Reshaping a nanobody interface against a DUF995 protein

The target is a DUF995 domain-containing protein from Lichenibacterium: MGGRWIEIGMAVVLVGAPLAARADDPPAPASTPALAGAAAWARVVGNTVTGTTPDGPYSELFAPDGTLTIVDNDGKADGRWALKGDKICTRVDDEEEECRAVEAQGADGAFVDEGGTRYPFTILPGNPKGL

The binder is a nanobody, which starts from this sequence: QVQLQESGGGLVQAGGSLRLSCAASGSIEGLFMMGWYRQAPGKLRELVAAIIGFGMLVYADSVKGRFTISRDNAKNTVYLQMNSLKAEDTAVYYCNAFLPEDSESEDYWGQGTQVTVSS

A model of the two together, with the target as the first chain:
């Protein structure tokens, strides 16, 4: 036998706490929107991302001219990037091009591969890693 | 802290023009992105136009040639001139300032200004 949630909600709502939202209350809880694709990428260009993959930590600088520099446990490497549709496509050294979705919320983001695996990163201003 | 104040939205006929303004105040030193995003009901917030690091201008493909972003550094104000408006431009337009810092990044959004394009 369940007291239905509708019955409980109705009784509570009508009395309303006198502390209900005032005109000077803080902004709505969803003030930091989730961004994807080009909208997310605009936050990364000219900046450095730092994150971790199963192979260890990495940092990657995405220059406005379409070049990139990455440093990870294997050392430093150079490459190029391009936004193709809503995906970021990169080619590092002689490796094959890889394209990933990109997401961002505030200064946090993630690359998302075709399988849906997320690789979180933090956006750092400019080139603090000296890449 | 940075505060952003948008203005200039409203109702306009298709083919018309509007100019949005976003005045930034507070601690705005350093390199940062300022720009405009928009959100229609039921859709994700999307980039419209931005001024990013080194003064580079970025536009969404859907607005290239119709919208122009500019900045008045003396007033810390970013403008979006919107020409040849279409019904698909109807959305809430948000000013954004993104101020990355060494250990934290600051992401500031305005309250939004409604742009409605009637056919």

Residues are numbered sequentially along each chain, not by an antibody scheme. All structures and effects on binding described here are inferred by computation, and none is measured.

The site is largely nonpolar. The binder's framework residues Tyr37, Arg45, Leu47 and Trp109 cover target Pro33, Leu35, Ala39 and Ala42, while its CDR2 loop meets target Val45 and Pro64. CDR3 lies across target Gly106, Ala107, Ile123 and Pro125. Amid these sits the target's positively charged Arg43, which forms a salt bridge with binder Asp107 and a hydrogen bond with binder Asn96. Each round makes swaps in the working design, meaning the best binder so far.

Round 1 makes p.Met56Phe in CDR2, a predicted gain. Both side chains rest against target Pro64, but a flat aromatic ring may fit the proline ring better than flexible methionine does. Although binder Ser105 loosens its contact with target Ala107, Phe56 enters the working design.

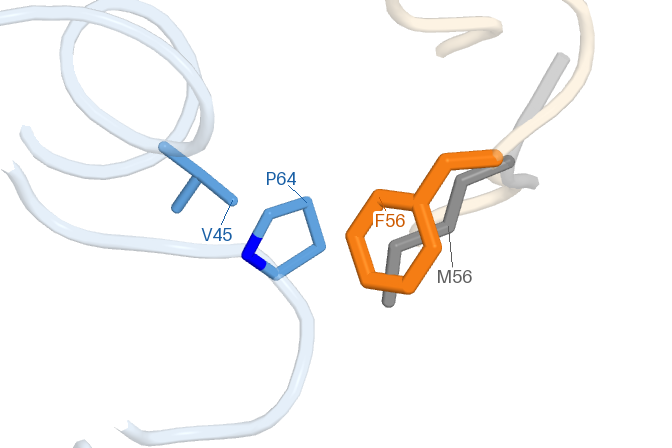
The p.Met56Phe swap beside target Val45 and Pro64, with the old side chain gray, the new one orange and target residues blue. Each close-up shows one of several predicted models, with close polar atoms joined by dashes; only those that persist from model to model count as bonds in the text.

Round 2 brings p.Phe32Tyr/p.Asp107Val and a large predicted loss. Beforehand, Phe32 in CDR1 touches target Gly46 and Asn47, and Asp107 in CDR3 pairs with target Arg43. Afterwards, the binder cannot be placed reliably. Removing the salt bridge is a plausible cause, though the added tyrosine hydroxyl may also matter. Neither swap is kept.

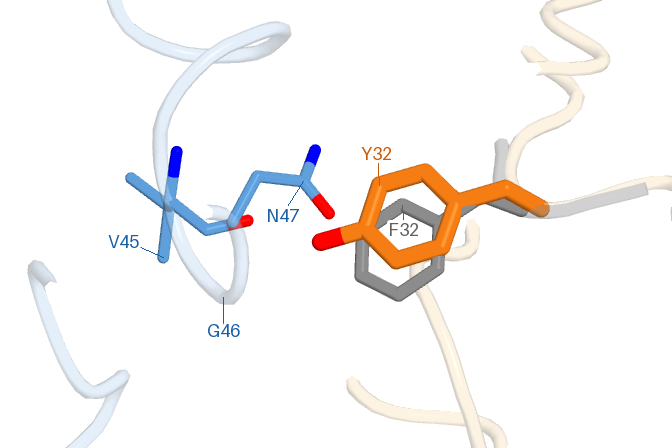
The p.Phe32Tyr swap, laid onto the earlier design's pose, with target Val45, Gly46 and Asn47.

In round 3, p.Val58Ile in CDR2 is predicted to be helpful. Valine makes no lasting contact, whereas isoleucine, one carbon larger, reaches target Val45 and probably extends the hydrophobic patch. The swap is retained, even though binder Phe32 leaves target Gly46 and Asn47, and binder Met33 leaves target Ala42.

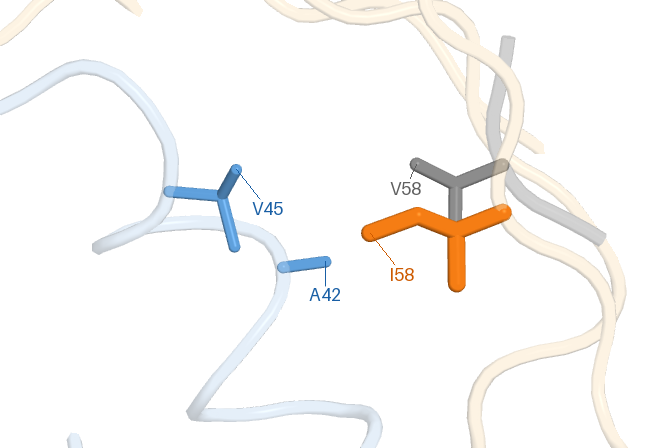
The p.Val58Ile swap with target Ala42 and Val45.

Round 4, p.Phe98Trp/p.Pro100Val in CDR3, is predicted to be very harmful. Phe98 normally lies against target Arg43, Gly106, Ala107 and Ile123, and Pro100 against target Ile123, Leu124 and Pro125. The variant has no dependable binding arrangement and is discarded. The larger ring may crowd the site, or the loop may need proline's rigidity.

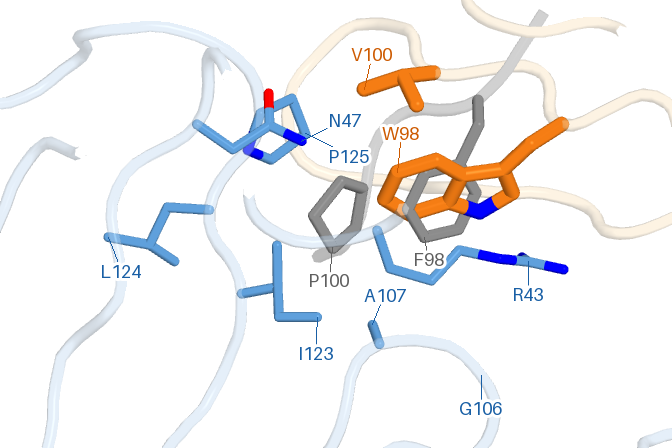
The p.Phe98Trp/p.Pro100Val swaps with target Arg43, Asn47, Gly106, Ala107, Ile123, Leu124 and Pro125.

With p.Ser105Tyr/p.Asp107Val, also in CDR3, round 5 gives a large predicted loss. Ser105 only grazes target Ala107, while Asp107 supplies the counter-charge to target Arg43. The variant's position is uncertain, and it is dropped. Both pairs containing Val107 fare alike, which implicates the missing salt bridge without isolating it.

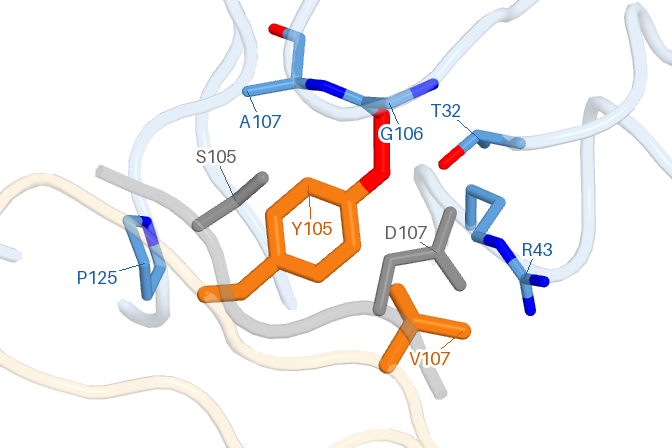
The p.Ser105Tyr/p.Asp107Val swaps with target Thr32, Arg43, Gly106, Ala107 and Pro125.

Round 6 tries p.Phe98Tyr/p.Pro100Thr, predicted to be strongly harmful. The original residues pack around target Arg43 and along target Ile123 to Pro125, but no trustworthy placement emerges for their replacements. Each adds a hydroxyl that could be costly to bury, and threonine also frees the backbone. The working design is unchanged.

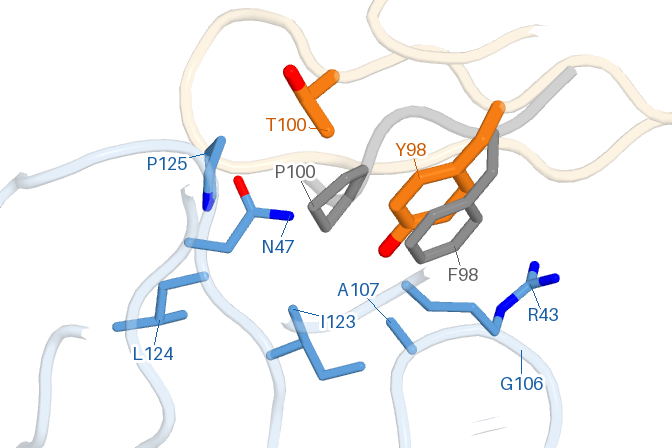
The p.Phe98Tyr/p.Pro100Thr swaps, laid onto the earlier design's pose, with target Arg43, Asn47, Gly106, Ala107, Ile123, Leu124 and Pro125.

In round 7, p.Gly53Arg in CDR2 yields a predicted gain and is carried forward. Glycine has no stable contact, but arginine stretches to target Gly46 and Gly126, and binder Met33 now meets target Arg43. Glycines leave their backbone exposed, which may give a long side chain a surface to lie along.

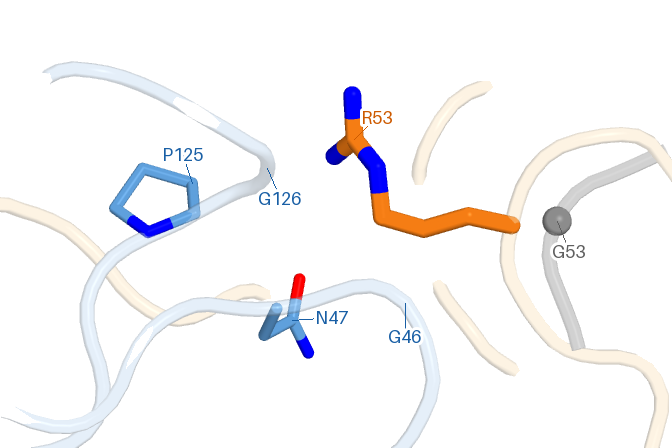
The p.Gly53Arg swap with target Gly46, Asn47, Pro125 and Gly126.

Round 8 introduces p.Ile52Met/p.Asn96Gln, a large predicted loss. In the working design, Ile52 of CDR2 presses on target Val45, and Asn96 of CDR3 hydrogen-bonds to target Arg43. Both replacements keep similar chemistry but are longer, so either may spoil a close fit. The variant finds no convincing pose and is set aside.

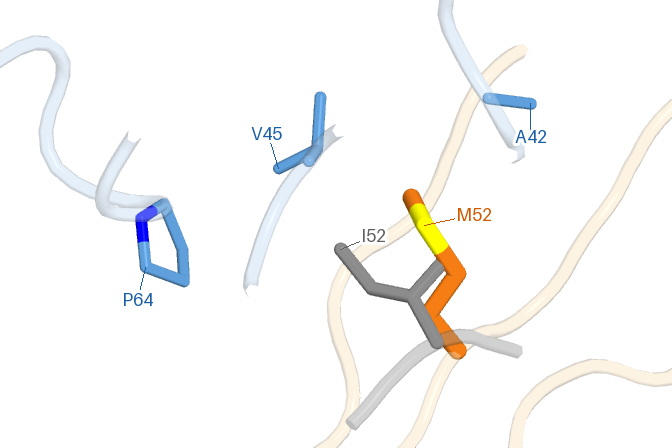
The p.Ile52Met swap with target Ala42, Val45 and Pro64.

The swaps of round 9, p.Phe56Tyr/p.Phe98Val, are predicted to be very harmful and are not kept. Phe56 had covered target Pro64, and Phe98 target Arg43, Gly106 and Ala107; the new contacts cannot be established. Valine is probably too small to span Phe98's patch, although a cost from the hydroxyl of Tyr56 cannot be excluded.

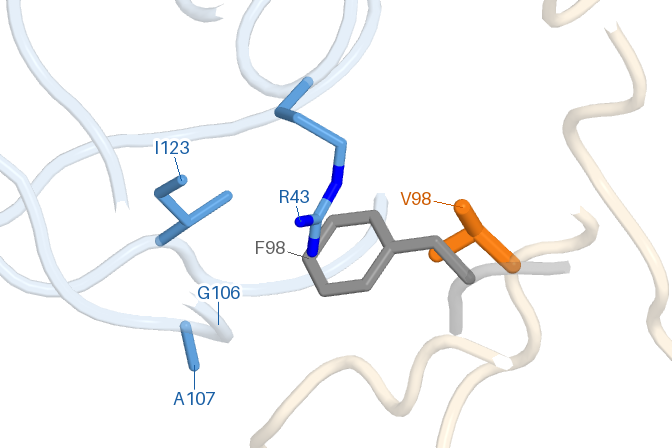
The p.Phe98Val swap with target Arg43, Gly106, Ala107 and Ile123.

Round 10 places p.Pro100Phe/p.Asp102Leu in CDR3, for a large predicted loss. Phe100 keeps proline's partners and adds target Asn47 and Ala107, while position 102 remains at the fringe, near target Pro125. However, the binder shifts, and its Arg45, Ile52 and Arg53 lose target Pro33, Val45 and Gly46, respectively. New contacts, including a hydrogen bond from binder Tyr37 to target Arg43, apparently do not compensate. The pair is rejected.

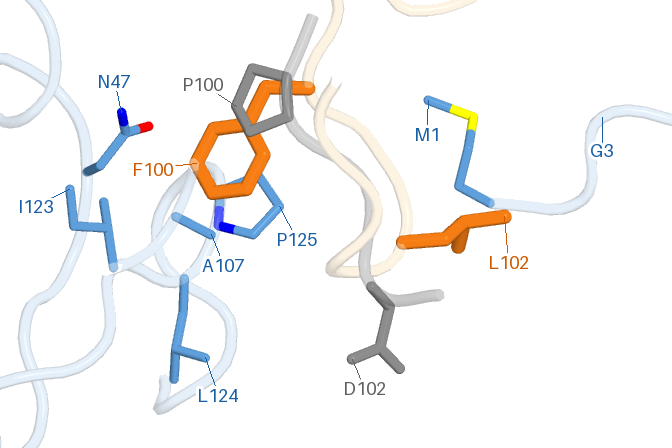
The p.Pro100Phe/p.Asp102Leu swaps, with the old binder laid onto the new pose, beside target residues including Asn47, Ala107, Ile123, Leu124 and Pro125.

In round 11, p.Pro100Leu alone is predicted to be harmful. Leucine keeps target Pro125 and reaches Ala107, but gives up Ile123 and Leu124. The pose moves again: binder Phe32 and Ser105 gain contacts, while binder Arg45, Leu47 and Arg53 lose target Pro33, Ala42 and Gly46, respectively. Pro100 stays, and its compact ring seems to help seat the whole binder.

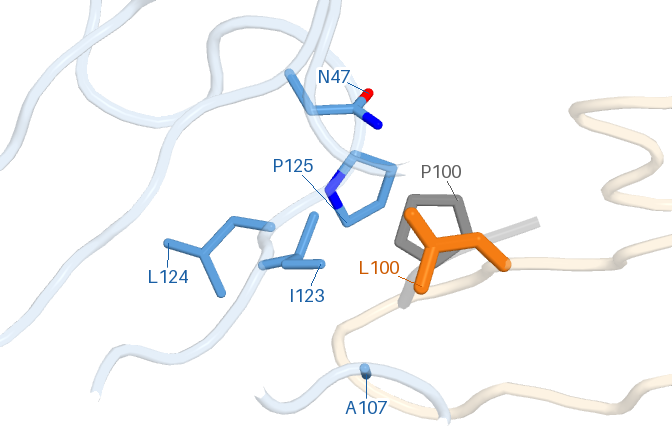
The p.Pro100Leu swap with target Asn47, Ala107, Ile123, Leu124 and Pro125.

Round 12 makes p.Met33Asn/p.Met34Thr in CDR1, a predicted gain. Position 33 trades packing against target Arg43 for a hydrogen bond to the backbone of target Ala42, a task suited to a short amide. Position 34 has no persistent target contact before or after. The new bond is the visible explanation, but the swaps are not tested separately. Both join the working design.

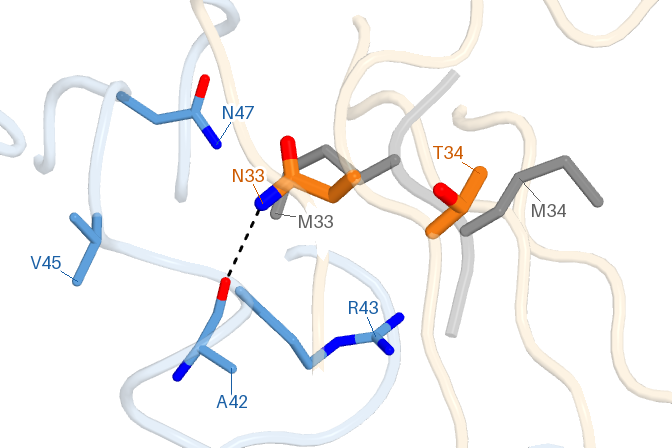
The p.Met33Asn/p.Met34Thr swaps with target Ala42, Arg43, Val45 and Asn47.

Round 13 tests p.Asp102Leu by itself, and it is predicted to be harmless but of no clear benefit. Aspartate brushes target Leu124, whereas leucine settles on target Pro125, perhaps too peripherally to matter. Asp102 remains. Although the background has since changed, this points to Phe100 as the main liability in round 10.

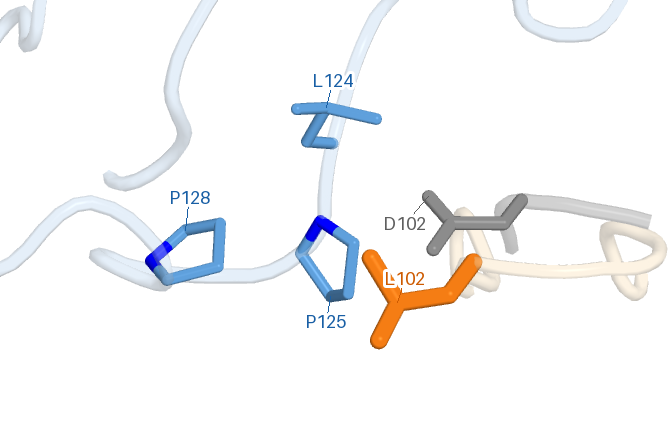
The p.Asp102Leu swap with target Leu124, Pro125 and Pro128.

In round 14, p.Asn33Phe/p.Pro100Trp produces a large predicted loss and is discarded. Phe33 touches target Ala42 and Arg43, but its ring cannot supply the hydrogen bond. Trp100 holds target Ile123 and Pro125 while losing Leu124. Binder Tyr37 gains contacts, yet binder Leu47 leaves target Ala38, and binder Arg53 loses a hydrogen bond to target Asn47. Either bulky ring could be disturbing the fit.

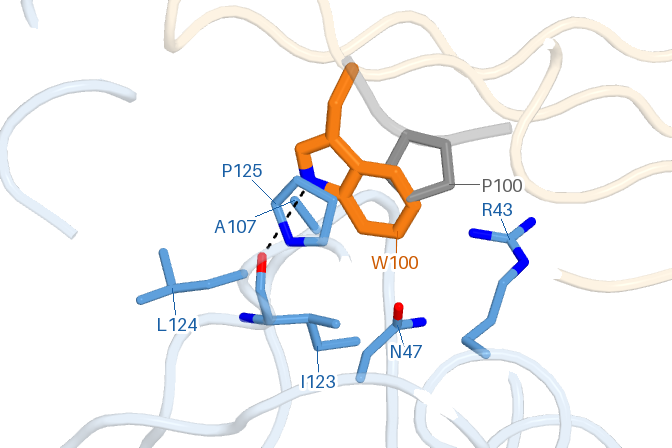
The p.Pro100Trp swap with target Arg43, Asn47, Ala107, Ile123, Leu124 and Pro125.

Round 15, p.Leu99Glu/p.Glu101Thr in CDR3, is predicted to be helpful, and both swaps are kept. These positions only skim target Pro125 before and after, so their own contacts do not explain the result. Binder Arg53 now lies against that proline, suggesting an indirect effect.

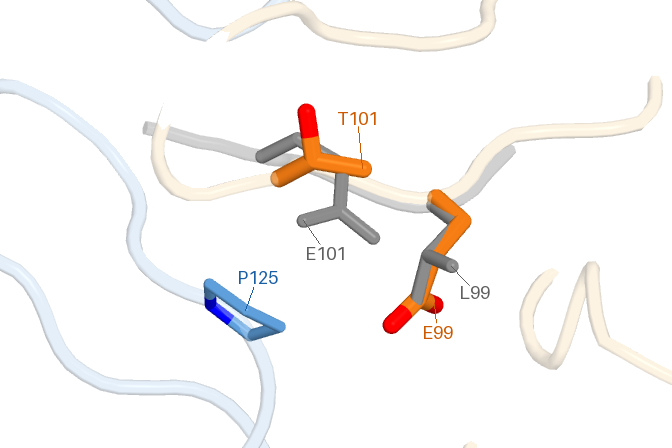
The p.Leu99Glu/p.Glu101Thr swaps with target Pro125.

The best design overall carries p.Met33Asn/p.Met34Thr/p.Gly53Arg/p.Met56Phe/p.Val58Ile/p.Leu99Glu/p.Glu101Thr. It shows a large predicted gain over the start and a confidently modelled interface. Its sequence is: QVQLQESGGGLVQAGGSLRLSCAASGSIEGLFNTGWYRQAPGKLRELVAAIIRFGFLIYADSVKGRFTISRDNAKNTVYLQMNSLKAEDTAVYYCNAFEPTDSESEDYWGQGTQVTVSS

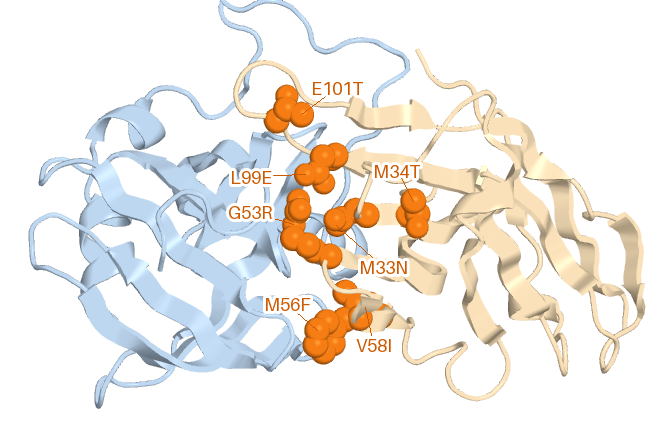
The whole final complex, with the target pale blue, the binder pale orange and side chains that differ from the start as orange spheres.

Against this target, the predictions favor a binder that preserves its CDR3 core and extends its reach around it. That core is a phenylalanine at 98 against target Arg43, Gly106 and Ala107, a proline at 100 along target Ile123 to Pro125, and an acidic Asp107 opposite target Arg43. Framework Tyr37, Arg45, Leu47 and Trp109, which are never varied, cover the nonpolar residues between target Pro33 and Ala42. In CDR2, hydrophobic Ile52, Phe56 and Ile58 suit the patch around target Val45 and Pro64, while a long Arg53 reaches target Pro125 and Gly126 and hydrogen-bonds to target Asn47. A short amide at binder position 33 appears to suit the backbone of target Ala42.

The predictions argue against replacing binder Pro100 with a bulkier residue. They also disfavor removing the charge at 107, altering Phe98, lengthening the side chains at 52 and 96, or putting a ring at 33, although these warnings rest on paired swaps. Extra local contact is not favored when it displaces the rest of the binder.